Target, the transcriptional regulator MraZ from Rhizobiaceae: MSRFLSNATNRIDAKGRVSVPSAFRSVLAQRNVQELYCFQDFVFPAISIGGPDLLERFERQIAAEDPFSPDANEMSLLIHGGGVFMKLDAEGRLMVTDFIRGFTGISDEVTFVGRADHFQLWQPQAFVAAQAQARGERKLAGKRS

Starting design, a minibinder of 76 residues: NAWYDWAKRQARRLLALLERLDAEDAAAGEDTEEARRRRAQRARVREDAEAVVAMPEDIDPPTWERITSRLVRELQ

Predicted starting complex, target first:
Amino acid sequence: MSRFLSNATNRIDAKGRVSVPSAFRSVLAQRNVQELYCFQDFVFPAISIGGPDLLERFERQIAAEDPFSPDANEMSLLIHGGGVFMKLDAEGRLMVTDFIRGFTGISDEVTFVGRADHFQLWQPQAFVAAQAQARGERKLAGKRS
Amino acid sequence: NAWYDWAKRQARRLLALLERLDAEDAAAGEDTEEARRRRAQRARVREDAEAVVAMPEDIDPPTWERITSRLVRELQ
Repeated sequence: MSRFLSNATNRIDAKGRVSVPSAFRSVLAQRNVQELYCFQDFVFPAISIGGPDLLERFERQIAAEDPFSPDANEMSLLIHGGGVFMKLDAEGRLMVTDFIRGFTGISDEVTFVGRADHFQLWQPQAFVAAQAQARGERKLAGKRS
Repeated sequence: NAWYDWAKRQARRLLALLERLDAEDAAAGEDTEEARRRRAQRARVREDAEAVVAMPEDIDPPTWERITSRLVRELQ
């Protein structure tokens, strides 16, 4: 099955829209995703975007843990209750709404990040920082372990 | 916004890791050139991470970028 891989950064146009990378649009088409579900990620300062299979994966993950735990209820509230549906326009652009901007801090550019079965929208400097932190923590810990 | 909150949480997590690694070195009693270099590197990372934690919520974007970029460079 095709996957969302790699990253790309695109500029937001004067009307507040940003082009989704052609590789990601191809994956959406191959997965027959017409309507995007967008939610504020629980771990990263990013908007996570996917189709029905992403939601099914989260639902299985929640069900495999304790579905009545406070953590499972909070995750469901944030993901199932807190997301919005969006569509790409005819030219493959996504509207960068206040829902996106207010959470991520995106202003003039969006970094699209593939996460295999979904993708994410990041403020570009936040993504660079997240990668640097992950690499740096591995280097710091690995030199000892 | 969530990036500011996340960045501070990540900086605090990093500070906790550095504290643990420094404690491990102290317990081992190692005083080699390599151990001294590791401690010096951690001290620089600690300083930059502390600066991220200390940023006020109303910090201007250029200053935010400078402080976070300094930490990023140290982790690179």

The site comprised a target helix running from about Gln125 to Ala141 and a neighboring patch around Pro45 and Phe103. The binder's first helix lay along it, with Ala2, Trp3 and Trp6 gathered near target Pro45, polar side chains facing target Gln133 and Glu137, and Leu21 reaching target Leu140. The end of the binder's third helix leaned against the same target helix. None of these binders was made or assayed, and all structures and binding outcomes were computed.

The first round introduced V72T in the binder's third helix, where Val72 rested against target Ala129. With this substitution the predicted affinity rose, and the variant became the current lead. Thr72 kept the contact with Ala129 and also reached target Val128. Threonine has nearly the shape of valine but trades a methyl for a hydroxyl, which may have suited a partly exposed position while preserving the fit.

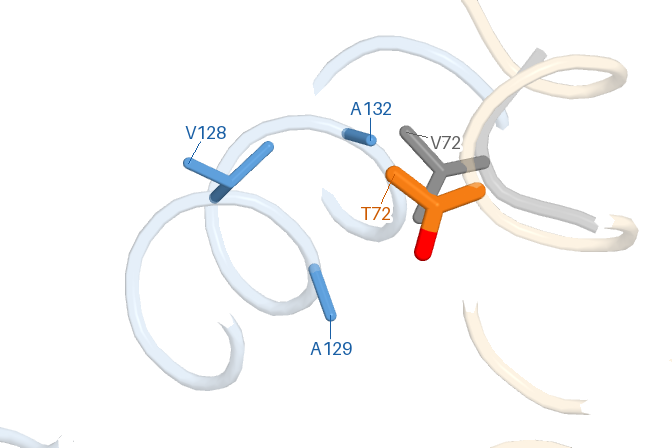
V72T beside target Val128, Ala129 and Ala132, with the old side chain in gray, the new one in orange and target residues in blue. Throughout, dashed lines are the polar contacts of just the one model drawn; the text goes by what most predictions agree on, which may be fewer bonds.

Next came Q10Y in the first helix, where binder Gln10 lay against target Gln133 and shared a backbone hydrogen bond with it. The model indicated a greatly weakened interface, and the lead was retained. Tyr10 still touched Gln133, as binder Trp6 now did, but the hydrogen bond was gone. The rigid ring probably fitted this polar spot less well than a flexible amide.

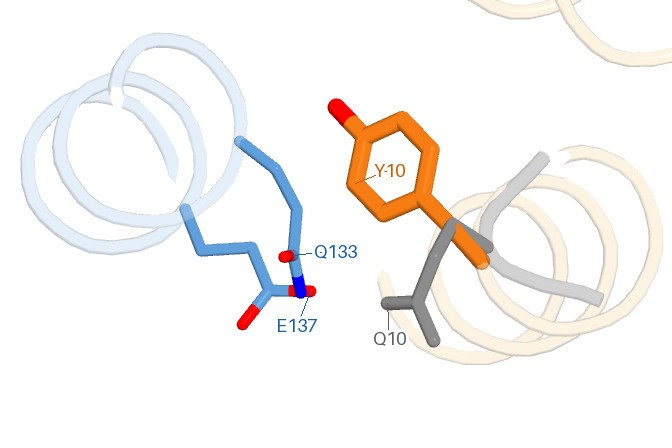
Q10Y with target Gln133 and Glu137.

The third round made L21K, replacing a first-helix leucine that nestled against target Leu140 and Ala141. The mutant was expected to bind far less avidly than the current lead. It could not be placed on the target with confidence, so its contacts were unknown. A plausible cause was the cost of bringing a charged amine out of water and against nonpolar side chains.

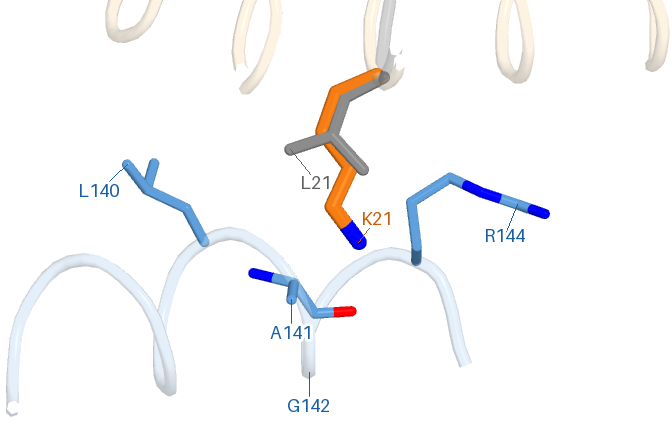
L21K overlaid on the lead's pose, with target Leu140, Ala141, Gly142 and Arg144.

E24W lay a turn farther along the same helix. Binder Glu24 had formed a salt bridge with target Arg144 in the starting design, but had no stable partner on the target in the current lead. In comparison to that lead, the variant showed a large loss of predicted affinity, and no reliable bound arrangement emerged. The lead's contacts did not explain this, although removing a negative charge near Arg144 or adding a bulky indole could have contributed.

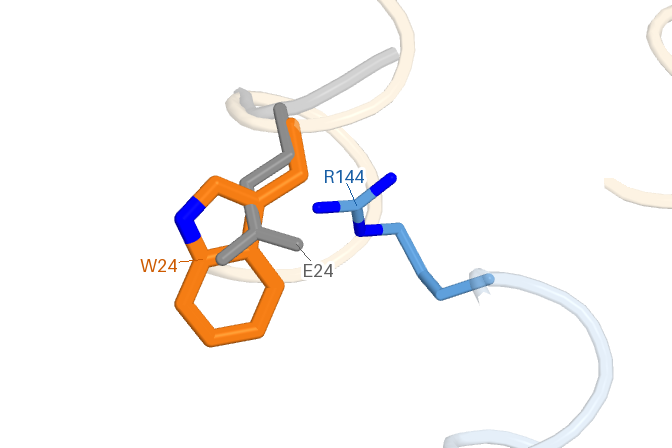
E24W superimposed on the lead's pose, near target Arg144.

In the fifth round, L17V shortened a first-helix side chain that leaned on target Glu137. The computed verdict on binding was strongly unfavorable. Val17 made no lasting contact with the target, though binder Gln41 now settled against target Leu140. Valine probably lacked the reach to cover the nonpolar stem of the glutamate, and its branching close to the backbone also makes it a poorer helix former than leucine.

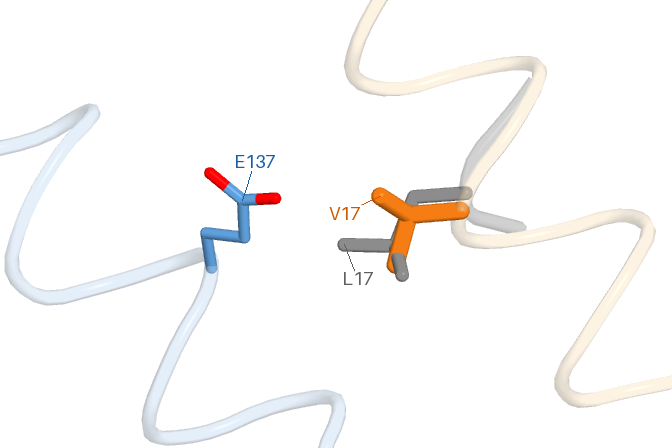
L17V opposite target Glu137.

R13I concerned the same target residue, since Arg13 of the binder's first helix lay along Glu137 and formed a salt bridge with it. Relative to the current lead, the substitution seemed to disfavor complex formation in the model. Ile13 only grazed Glu137, and binder Leu75 lost contact with target Gln133. The likely reason was that isoleucine offered neither the length nor the complementary charge of arginine.

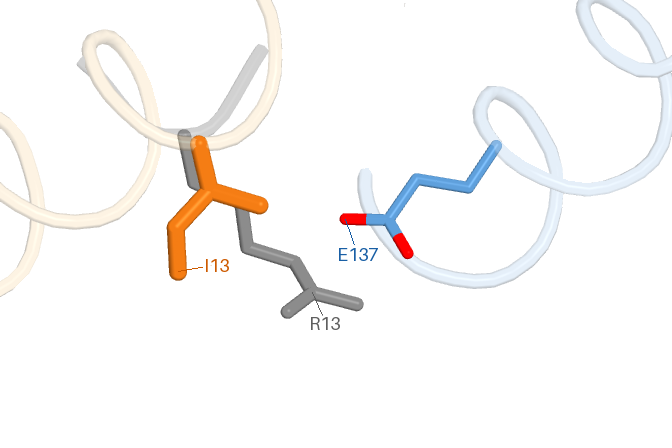
R13I and target Glu137.

The seventh round turned to the third helix with L75V. Binder Leu75 sat against target Ala132, Gln133 and Gly136. With valine there, the predicted affinity fell sharply. Val75 retained only Gln133, and binder Thr72 slipped off target Val128, while binder Gln76 picked up Ala132. Alanine and glycine leave a shallow hollow on a helix surface, and leucine was apparently long enough to fill it where valine was not.

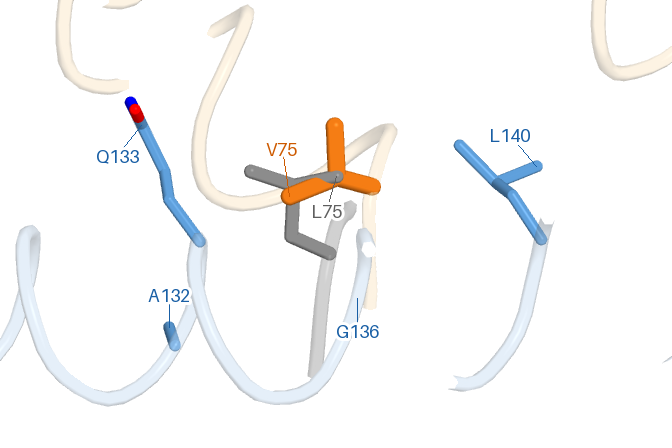
L75V among target Ala132, Gln133, Gly136 and Leu140.

A2E altered the start of the first helix, where binder Ala2 touched target Pro45 and Phe103 and made a backbone-to-backbone hydrogen bond with the latter. The model left the interface about as strong as before, and the substitution was not carried forward. Glu2 preserved these interactions, while binder Asn1 met target Gly105 and binder Trp6 hydrogen-bonded to the backbone of target Val43. A main-chain bond needs no particular side chain, and the added carboxylate could presumably remain in water.

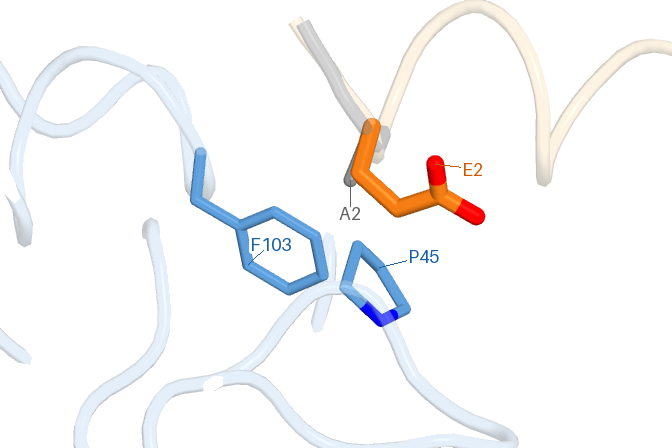
A2E next to target Pro45 and Phe103.

The ninth round combined A2L, at the alanine bordering target Pro45 and Phe103, with E24F, at the glutamate that lacked a steady target contact. The double mutant was expected to bind less avidly than the current lead. Leu2 still touched Phe103 but lost Pro45 and the backbone hydrogen bond, Phe24 found no lasting partner, and binder Leu75 parted from target Gln133. The disturbance at position 2 offered one explanation, but an aromatic residue at position 24 had already fared badly, so the blame could not be assigned.

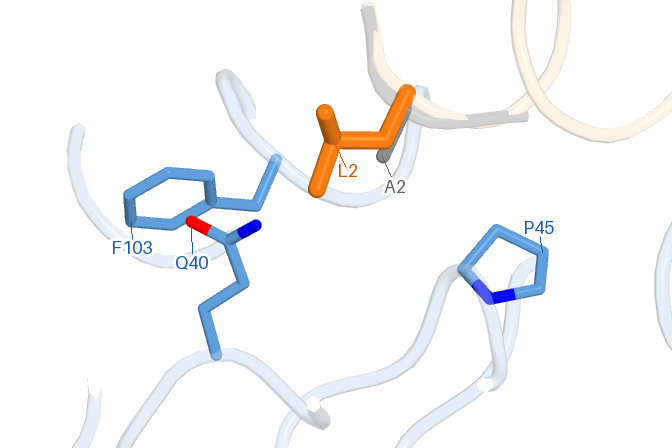
A2L with target Gln40, Pro45 and Phe103.

Q76N removed a methylene from the binder's C-terminal residue, which was joined to target Lys139 by a backbone hydrogen bond. Compared with the current lead, this binder showed a loss of predicted affinity. Asn76 merely brushed target Ala132, Arg135 and Lys139, and the hydrogen bond disappeared. The shorter amide may have changed how the chain end lay, since a side chain can influence even a bond made through the backbone.

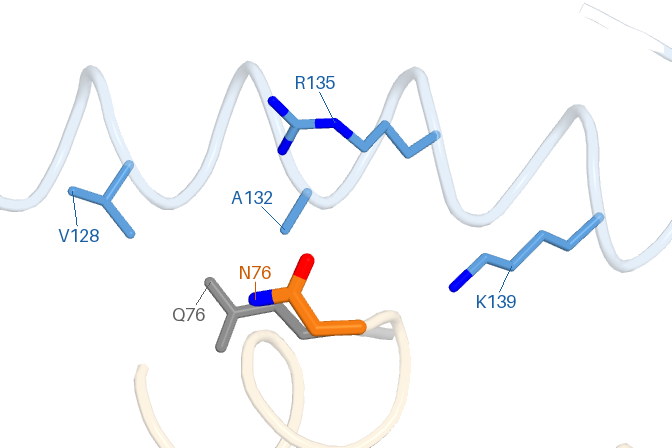
Q76N near target Val128, Ala132, Arg135 and Lys139.

The eleventh round paired Q41W with L75Y. Gln41, in the binder's second helix, lightly touched target Leu140, while Leu75 occupied the hollow by target Ala132, Gln133 and Gly136. The predicted binding verdict was strongly unfavorable, and the model gave no trustworthy placement of the binder. The large rings may have crowded the target helix, although neither substitution was examined alone.

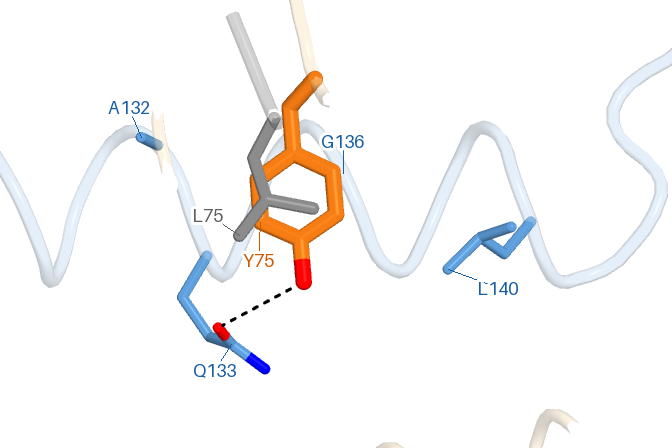
L75Y with target Ala132, Gln133, Gly136 and Leu140.

W6I replaced a first-helix tryptophan that spanned Phe44 and Pro45 in a target loop and Ala129 and Ala130 in the target helix. Relative to the current lead, it was predicted to disfavor complex formation severely. Ile6 held only Pro45, and binder Ala2 lost its packing on the target along with its hydrogen bond to Phe103, although binder Gln41 gained contact with target Leu140. The broad indole seemed both to bridge loop and helix and to seat the binder's N-terminal end.

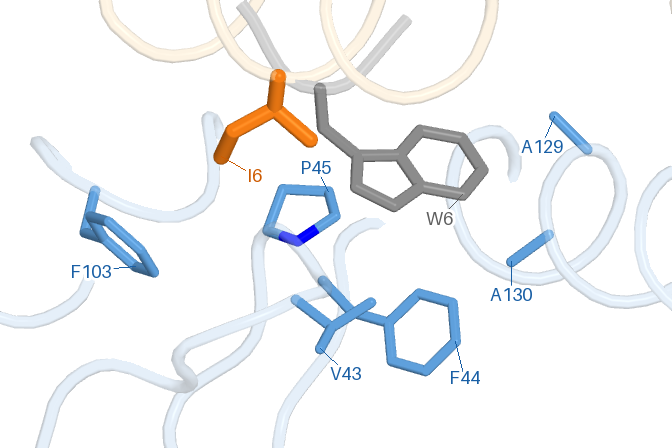
W6I amid target Val43, Phe44, Pro45, Phe103, Ala129 and Ala130.

The thirteenth round brought L14D and R37E together. Leu14, in the binder's first helix, skimmed target Gln133, Glu137 and Leu140, whereas Arg37, in the second, had no persistent target contact. With both substitutions the predicted affinity rose, and this variant, still carrying V72T, became the current lead.

Asp14 formed a hydrogen bond with target Gln133, which lost its backbone hydrogen bond with binder Gln10 but gained packing from binder Trp6. At target Leu140, binder Arg42 now bonded to the backbone and binder Leu75 made contact. Exchanging a loosely placed leucine for a polar partner to Gln133 was a plausible source of the gain. Glu37 made no steady contact, but could have acted through overall charge or the binder's fold, so the credit stayed with the pair.

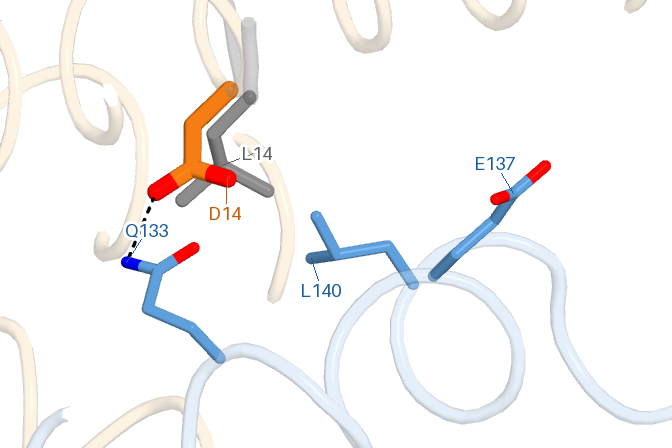
L14D facing target Gln133, Glu137 and Leu140.

L18V followed, at a first-helix leucine that pressed against target Leu140. The model indicated a much weaker interface than in the new lead and could not settle on a dependable pose. As at binder positions 17 and 75, valine may have been too short to substitute for leucine, here leaving a gap in the nonpolar cluster around Leu140.

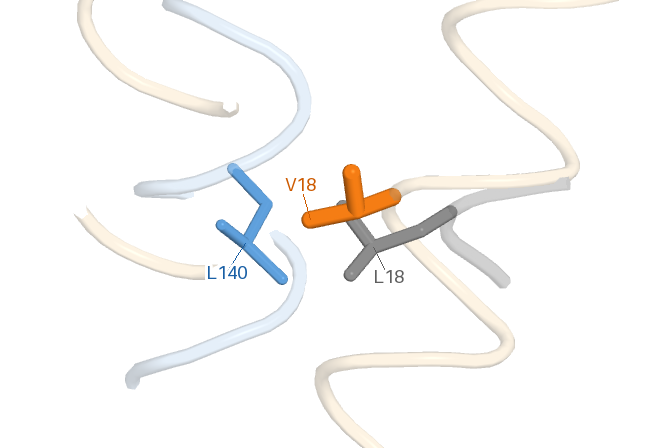
L18V laid onto the lead's pose, beside target Leu140.

The fifteenth round made Q41E in the second helix, where binder Gln41 by then lay against target Lys139. The mutant was expected to bind far less avidly than the current lead, and its position on the target was uncertain. A glutamate beside a lysine might have been expected to form a salt bridge, so this contact gave no ready explanation. Perhaps the position was too sheltered, close to target Leu140, to accommodate a charge.

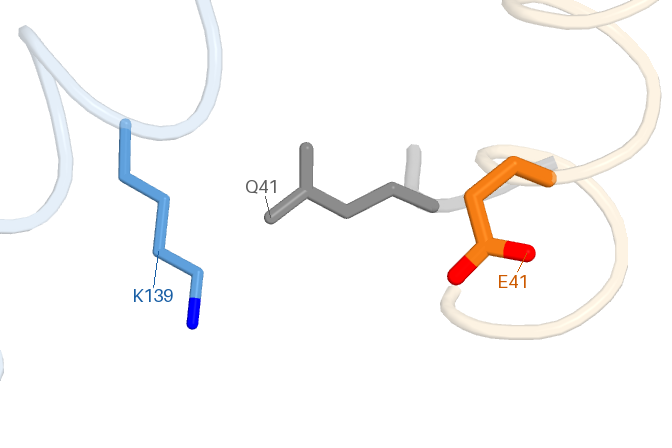
Q41E overlaid on the lead's pose, with target Lys139.

W64F reduced the size of an aromatic side chain in the binder's third helix that had no regular contact with the target. In comparison to the current lead, the variant showed a gain in predicted affinity and was adopted. Phe64 likewise stayed clear of the target, and the only new contact was between binder Trp3 and target Ala129. The effect was presumably indirect, perhaps through the packing of the binder's own helices.

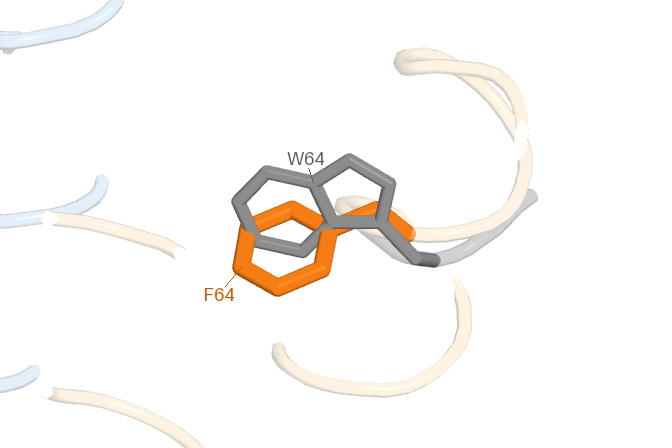
W64F in the binder, with no target residue near enough to be drawn.

The best design overall carried L14D, R37E, W64F and V72T. It had a confidently modelled interface and was predicted to bind far better than the starting design.

Final sequence: NAWYDWAKRQARRDLALLERLDAEDAAAGEDTEEARERRAQRARVREDAEAVVAMPEDIDPPTFERITSRLTRELQ

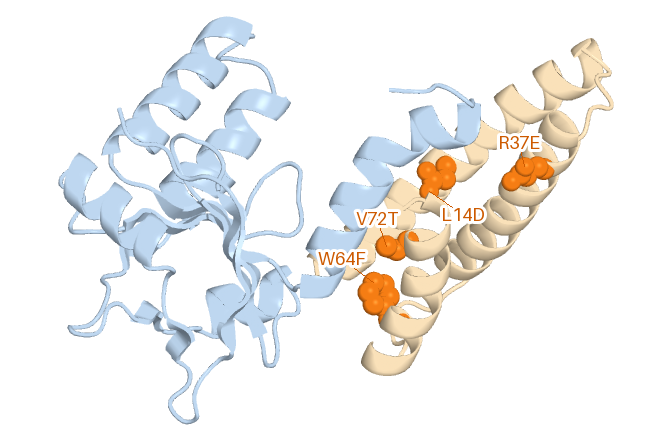
The whole final complex, with the target in pale blue, the binder in pale orange and the side chains that differ from the start as orange spheres.

Taken together, the predictions favored a binder with nonpolar anchors at both ends of the site and polar partners between them. At one end, binder Trp6 and Trp3 supplied broad rings across target Pro45 and the adjacent helix, while alanine or glutamate at position 2 preserved the backbone bond to target Phe103. In the middle, the preferred binder residues were Gln10 and Asp14 (introduced with Glu37) at target Gln133, and arginine over isoleucine at position 13, although its salt bridge was absent from the final interface. Toward the other end, binder leucines 17, 18, 21 and 75 surrounded target Leu140, with Leu75 also covering Ala132 and Gly136, and glutamines 41 and 76 met target Lys139. Threonine was favored at binder position 72 and, away from the interface, phenylalanine at 64.

The predictions argued against shortening the binder's leucines 17, 18 or 75 to valine, shrinking Trp6 or Gln76, and placing lysine at 21 or glutamate at 41. They also disfavored every variant that added an aromatic ring at position 10, 24, 41 or 75.